Side-chain changes in an antibody Fv against bacterial ribosomal protein bL9

The target is the bacterial large ribosomal subunit protein bL9: MRVILKKDMDNLGAFGDVVKVAPGYARNYLIPQGIAAEASRSNLRQFEAEKEAHLRKLQAKRDKAESLKARLDAVSLSFTRKTSEEEKLFGSVTVHDIEEGLKAQGFEFERKDIVLDEPIKSLGEHAVKIKLHPGVSAEIKVSVLKEE

The starting Fv, numbered sequentially along each chain: VH: DVQLQESGPSLVKPSQTLSLTCSVTGDPDEDDDWSWIRKFPGNRLEYMGYVTYRGITVYNPSLKSRISITRDTSKNQYYLDLNSVTTEDTATYYCANQFGEYWGQGTLVTVSA VL: DIVLTQSPATLSVTPGNSVSLSCRASQSVGKLLHWYQQKSHESPRLLIKFASTRASGIPSRFSGSGSGTDFTLSINSVETEDFGMYFCQQDMQDPLTFGGGTKLEIK

Here is the predicted structure of the unmutated complex.
């Protein structure tokens, strides 16, 4: 009896392999336990169609992330902060500030996806990474300007 | 171990029915499907149809009005009938199992007046 | 019907060299693509099943790759016994269809 493996099985094969097994082993163990399915034409076709749909879904998620990256790479946030006479900030720009600035421009992210090791405490331009997807990150510009 | 053998006439006249038998010996899997395939002069292969282990038949639409595949599971024999043949049906006819692991020797059938 | 287009139609090769044969499907067949060899006056012989799985008894110089619409059969270091016809066949959609074949011949 030929079966499609739904899981990796030591001594039998890997996920997606079609293997020949004893009929009793298939009918009394592999199939009822969800480890394998009968390798009929319809099951093979269904298995391939489901696998292909899953891969298309993963690619669509990555494409969305790349499109969002292109939009975010053009984003610039500006913050004003009071400074001392030595031009040191009274305060900082935090992940919360960046989150709110992004929200004001129509982007919502969780704070964990905004990569900022410590609050920004200096004037000027800073690059901040936003995690979008495994292997896809955007970089926004954060400008800290002096308040007069 | 599984062996397949086609048998039937080597010459058939136009408008007649071509009838072939595939005899399966050895220890075939009970869940296998059995197929008829033909090879035309010029090395073109055509999948004619198959019968599943549950007895469901599927035919190539190009042959649907002319083809019949039947079986006798007690004899492990699978039959091809092709009606109203023409010289364009001249081919080598093969039987095979689902994944093509086993093929018969093939039988050349010539359709000629 | 799913059309399988094999290229080239004829491939001339000196024994010892490696070759690749192409099969392209008109729509996705996933991995439900099989390769057969047929020598003169012989029945077809299964080489590769499910795009990449070598059939029992097939030498390791034969390998298959691809998924979806584009498939390749590779023969490393062609031997004189390898000359003949090569066919791909899909089992994703009825009716089952074969490619037009590639003839592998001695150069």
């Amino acid at each position: 009896m030929r079966v499609i493996l739904k899981k990796d099985m030591d001594n039998l094969g890997a996920f997606g392999d079609v293997v020949k097994v004893a009929p009793g082993y298939a009918r009394n163990y592999l199939i009822p336990q969800g480890i394998a399915a009968e390798a009929s034409r319809s099951n093979l076709r269904q298995f391939e169609a489901e696998k292909e749909a899953h891969l298309r879904k993963l690619q669509a998620k990555r494409d969305k992330a790349e499109s969002l990256k292109a939009r975010l790479d053009a984003v610039s946030l500006s913050f004003t902060r009071k400074t001392s006479e030595e031009e040191k900030l009274f305060g900082s720009v935090t992940v919360h500030d960046i989150e709110e600035g992004l929200k004001a421009q129509g982007f919502e992210f969780e704070r964990k996806d905004i990569v900022l090791d410590e609050p920004i405490k200096s004037l000027g331009e800073h690059a901040v990474k936003i995690k979008l997807h495994p292997g896809v990150s955007a970089e926004i510009k954060v400008s800290v300007l002096k308040e007069e | 171990d599984v062996q397949l053998q086609e048998s039937g006439p080597s010459l058939v006249k136009p408008s007649q029915t071509l009838s072939l038998t595939c005899s399966v010996t050895g220890d075939p899997d009970e869940d296998d499907d059995w197929s008829w395939i033909r090879k035309f002069p010029g090395n073109r292969l055509e999948y004619m149809g198959y019968v599943t282990y549950r007895g469901i038949t599927v035919y190539n639409p190009s042959l649907k009005s002319r083809i019949s595949i039947t079986r006798d599971t007690s004899k492990n024999q699978y039959y091809l009938d092709l009606n109203s043949v023409t010289t364009e049906d001249t081919a080598t006819y093969y039987c095979a199992n689902q994944f093509g692991e086993y093929w018969g020797q093939g039988t050349l059938v010539t359709v000629s007046a | 019907d799913i059309v399988l287009t094999q290229s080239p139609a004829t491939l001339s090769v000196t024994p010892g060299n490696s070759v690749s044969l192409s099969c392209r499907a008109s729509q996705s067949v996933g991995k439900l693509l099989h390769w057969y060899q047929q020598k003169s006056h012989e029945s077809p012989r299964l080489l590769i099943k499910f795009a990449s799985t070598r059939a029992s008894g097939i030498p390791s110089r034969f390998s298959g790759s691809g998924s979806g619409t584009d498939f390749t059969l590779s023969i490393n270091s062609v031997e004189t016994e390898d000359f003949g016809m090569y066919f791909c066949q899909q089992d994703m959609q009825d009716p089952l269809t074969f490619g037009g074949g590639t003839k592998l011949e001695i150069k």

All structures and outcomes here come from predictions, and none was measured.

The first candidate, VH Y50I, underperformed the starting design in silico. The tyrosine had rested against target R41, and with isoleucine the model could not place the Fv reliably. A short branched side chain may be a poor substitute for a ring beside that arginine.

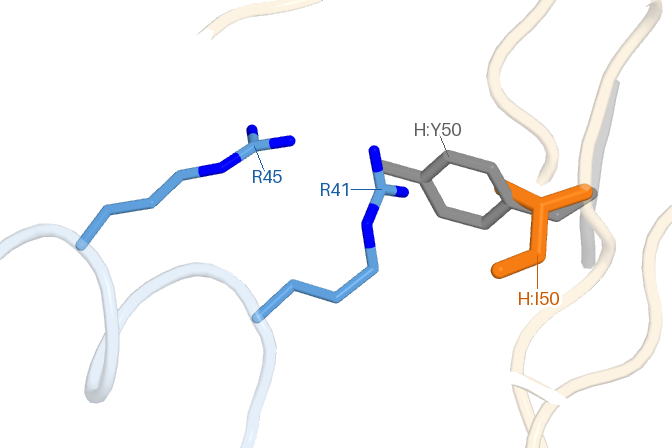
VH Y50I with target R41 and R45, showing the old side chain in gray, the new one in orange and target residues in blue. Here and below, any dashes link polar atoms that lie close in one sampled model; a bond that most other predictions lack is treated as absent in the text.

VH E101A with VL L32K and D91W was also inferior by the score. No dependable complex emerged. The changes removed salt bridges from VH E101 to target R2 and from VL D91 to target R41 and R45, and put a positive charge where leucine had met target L44, R45 and E48. Any of these could have hurt.

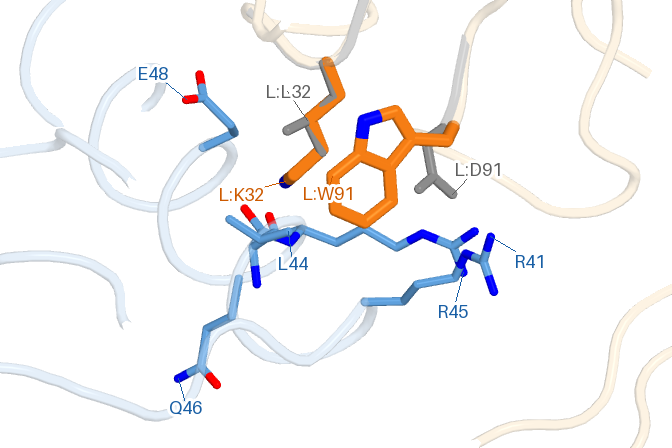
VL D91W and L32K, overlaid on the earlier pose, with target R41, L44, R45 and E48.

Combining VH Y53F with VL S28R and Q93V left predicted affinity about level. Phenylalanine lost the tyrosine's hydrogen bond to target E38. VL R28 replaced a hydrogen bond to target E52 with a salt bridge, but sat near the like-charged target R56, while VL 93 stayed peripheral. Gains and losses may have cancelled, and the starting design remained the incumbent.

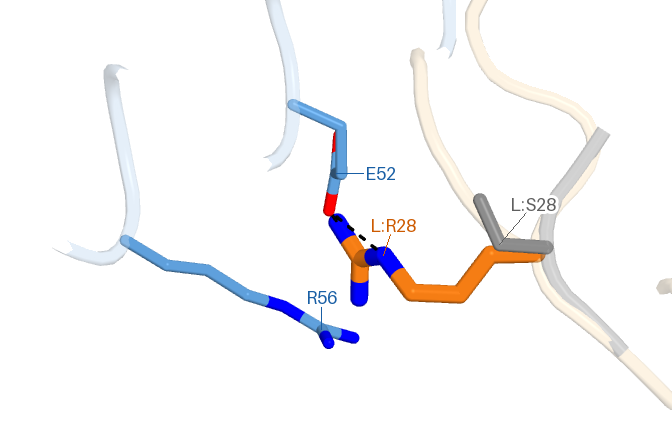
VL S28R with target E52 and R56.

VH D29E with VL F50L and Q93G was predicted to improve binding. The longer acid kept the salt bridge to target K20 and gave up the one to R2, reaching the backbone of M1 instead. VL L50 still touched target V18 but no longer L44, and VL 93 only grazed target R45. Target R2 gained bonds to VH D31 and Q98 while losing VH E101. No single change could be credited, and all three were carried into the new incumbent.

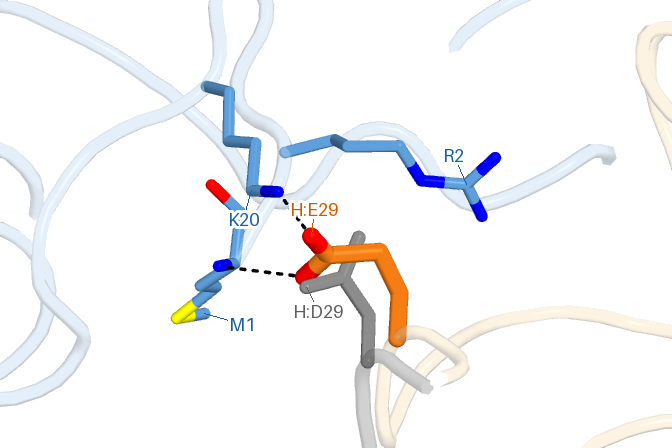
VH D29E with target M1, R2 and K20.

With VH Y50F, predicted affinity decreased sharply. Only a hydroxyl had been removed, yet the model no longer settled on a binding mode. The tyrosine's contact with target R41 does not explain so large an effect, though the result suggests that its polar tip matters as well as its ring.

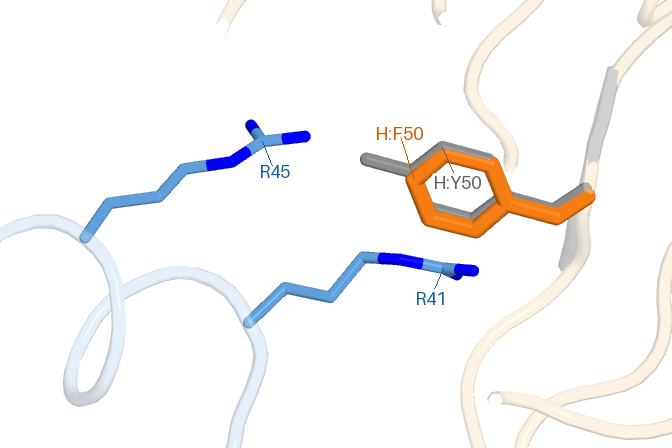
VH Y50F, overlaid on the earlier pose, with target R41 and R45.

VH D31N outperformed the incumbent in silico and replaced it. The aspartate had formed a salt bridge with target R2 but lay close to the acidic target E38. Asparagine gave up that bridge while keeping the contact with target M1 and a hydrogen bond to the R2 backbone. Nearby, VH E30 settled against target M1 and P23. Relief of the repulsion probably outweighed the lost charge pair.

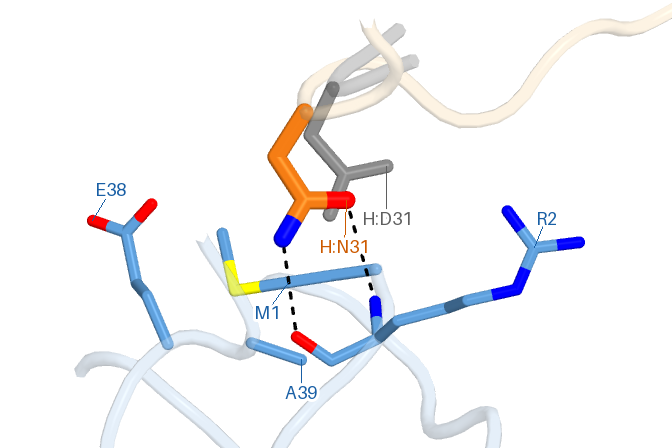
VH D31N with target M1, R2, E38 and A39.

A candidate carrying VL S28G, G30I and D91E was much less likely to bind, by the model. Isoleucine added contact with target E48, A49 and E52, but glycine lost the serine's hydrogen bond to E52. VL E91 paired with target R41 only, whereas aspartate had bridged both R41 and R45. The added bulk apparently could not make up for the missing polar bonds.

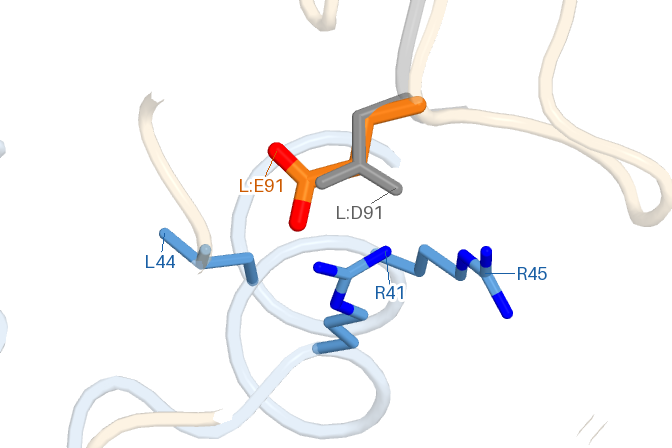
VL D91E with target R41, L44 and R45.

The single change VL D94S was far inferior by the score. Aspartate had formed a salt bridge with target R45, and serine made no lasting contact. New hydrogen bonds from VH S35 to target R41 and from VH Y50 to target R45 did not compensate, which points to a need for negative charge here.

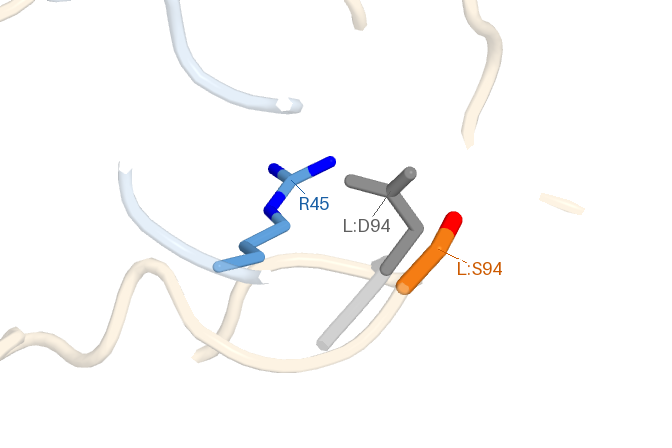
VL D94S with target R45.

Predicted affinity fell steeply with VH N31S and Q98D plus VL K31N. Serine lost the hold on target M1 and the R2 backbone. VH D98 paired with target R2, abandoning the glutamine's contacts with the A39 backbone and R41, and VL N31 added a hydrogen bond to target E48. The pose shifted and VH E29 and E30 lost contacts, so the new bonds may have come at the expense of the overall fit.

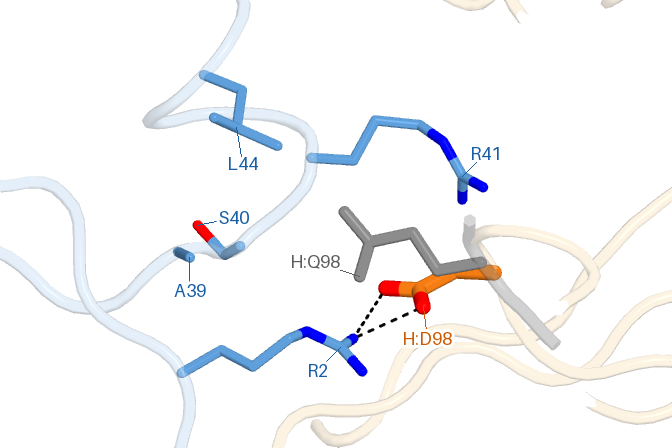
VH Q98D with target R2, A39 and R41.

VH E30K, Y50W and Q98W together were predicted to impair binding. VH W50 stayed against target R41, and VH W98 spread over target A39, S40, R41 and L44, though without the glutamine's bond to the A39 backbone. Lysine lost the glutamate's salt bridge to target R27 and its contacts with M1 and P23. That charge reversal is a plausible cause, but it was not isolated.

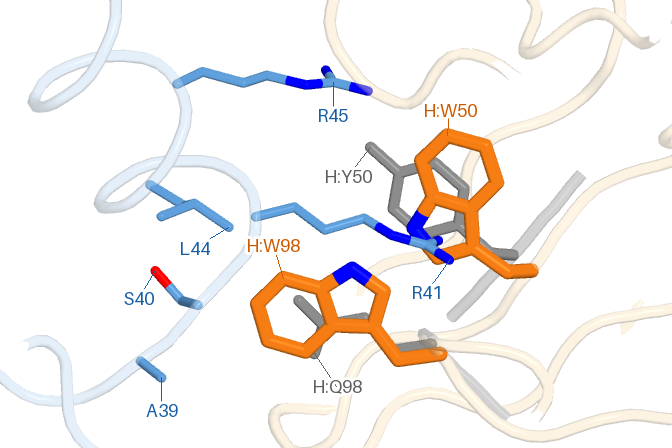
VH Q98W and Y50W with target A39, S40, R41 and L44.

VH R54K with VL L32Q and D94E underperformed by a wide margin in silico. Lysine failed to keep the arginine's salt bridge to target E38, and glutamine touched only target L44 where leucine had also covered R45 and E48. VL E94 still paired with target R45, making the other two changes the more obvious suspects.

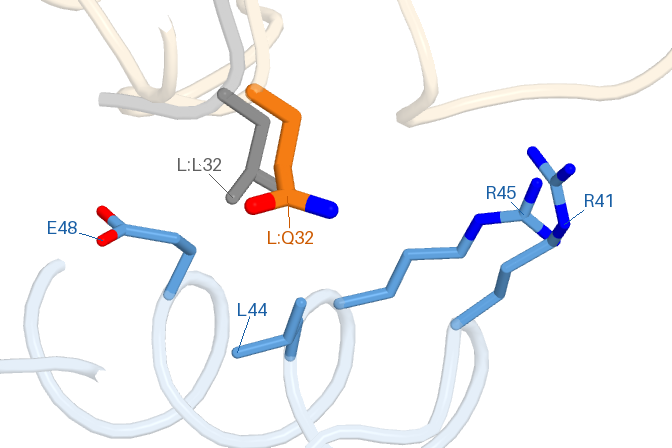
VL L32Q with target L44, R45 and E48.

The model rated VH D32F and N97Y with VL G30L far less likely to bind. Phenylalanine removed a salt bridge to target R2, tyrosine found no stable partner, and VH F99 also lost touch with R2. VL L30 lay against target E48, A49 and E52, but this seemingly did not offset the disruption around R2.

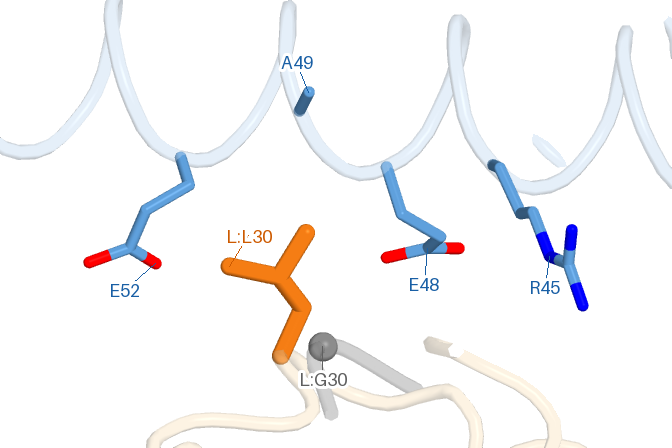
VL G30L with target E48, A49 and E52.

VH Y50A with VL G93V and D94T was predicted to impair binding severely. The complex could not be modelled with confidence. The ring beside target R41 and the acid facing target R45 were both gone, and each position had already proved sensitive on its own.

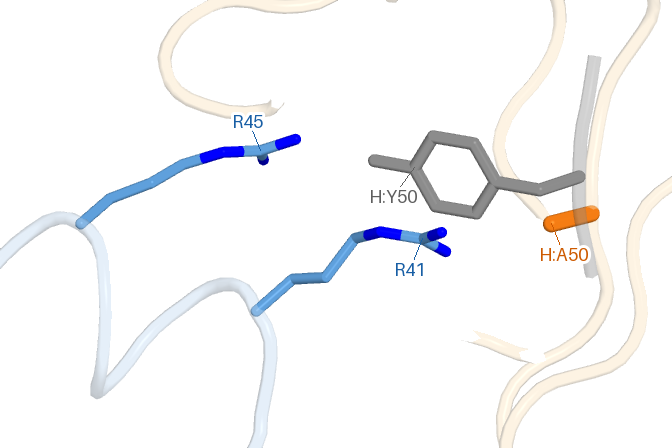
VH Y50A with target R41 and R45.

VH Y53L with VL G30A and D94E was inferior to the incumbent by the score. Leucine lost the hydrogen bond to target E38. Alanine touched target E48, but the VL K31 backbone lost its bond to that residue, as it had alongside G30I. VL E94 again kept its salt bridge to target R45, though its own effect could not be separated.

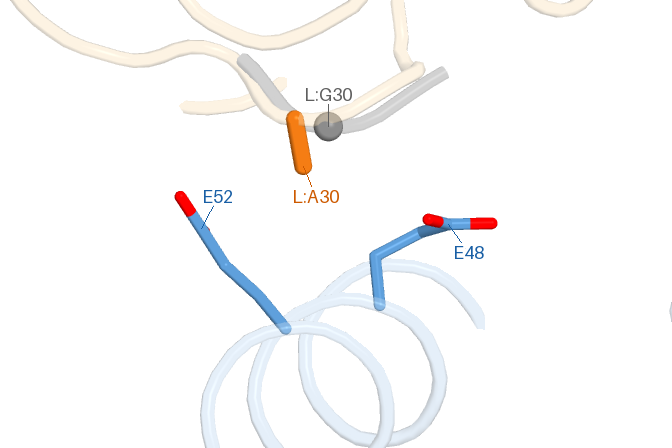
VL G30A with target E48 and E52.

The best design overall was therefore the incumbent carrying VH D29E and D31N with VL F50L and Q93G. It was far superior to the start by the score, with a moderately confident predicted interface.

Its sequence: VH: DVQLQESGPSLVKPSQTLSLTCSVTGDPEENDDWSWIRKFPGNRLEYMGYVTYRGITVYNPSLKSRISITRDTSKNQYYLDLNSVTTEDTATYYCANQFGEYWGQGTLVTVSA VL: DIVLTQSPATLSVTPGNSVSLSCRASQSVGKLLHWYQQKSHESPRLLIKLASTRASGIPSRFSGSGSGTDFTLSINSVETEDFGMYFCQQDMGDPLTFGGGTKLEIK

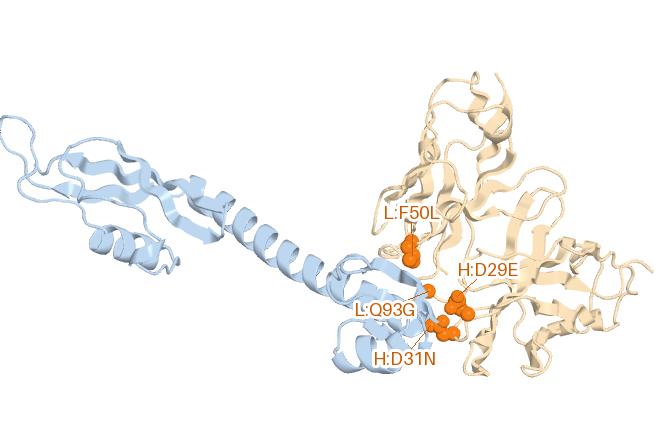
The whole final complex, with the target pale blue, the Fv pale orange and side chains that differ from the start as orange spheres.

The predictions favor a binder that meets this target's basic residues with well-placed acids: VH D33 and VL D91 at target R41, VL D91 and D94 at R45, VH D32 and E101 at R2, and VH E29 and E30 at K20 and R27. Near the acidic target E38 they favor a neutral amide at VH 31, with VH Y53 and R54 as bonding partners. VL L32 and VH F99 supply nonpolar contact around target L44.

Single changes give the firmest evidence, and they support tyrosine at VH 50, asparagine over aspartate at VH 31 and aspartate over serine at VL 94. The predictions argue against removing the acids paired with target R41 and R45 and, less certainly because other changes came along, against enlarging VL G30 or replacing VH Q98.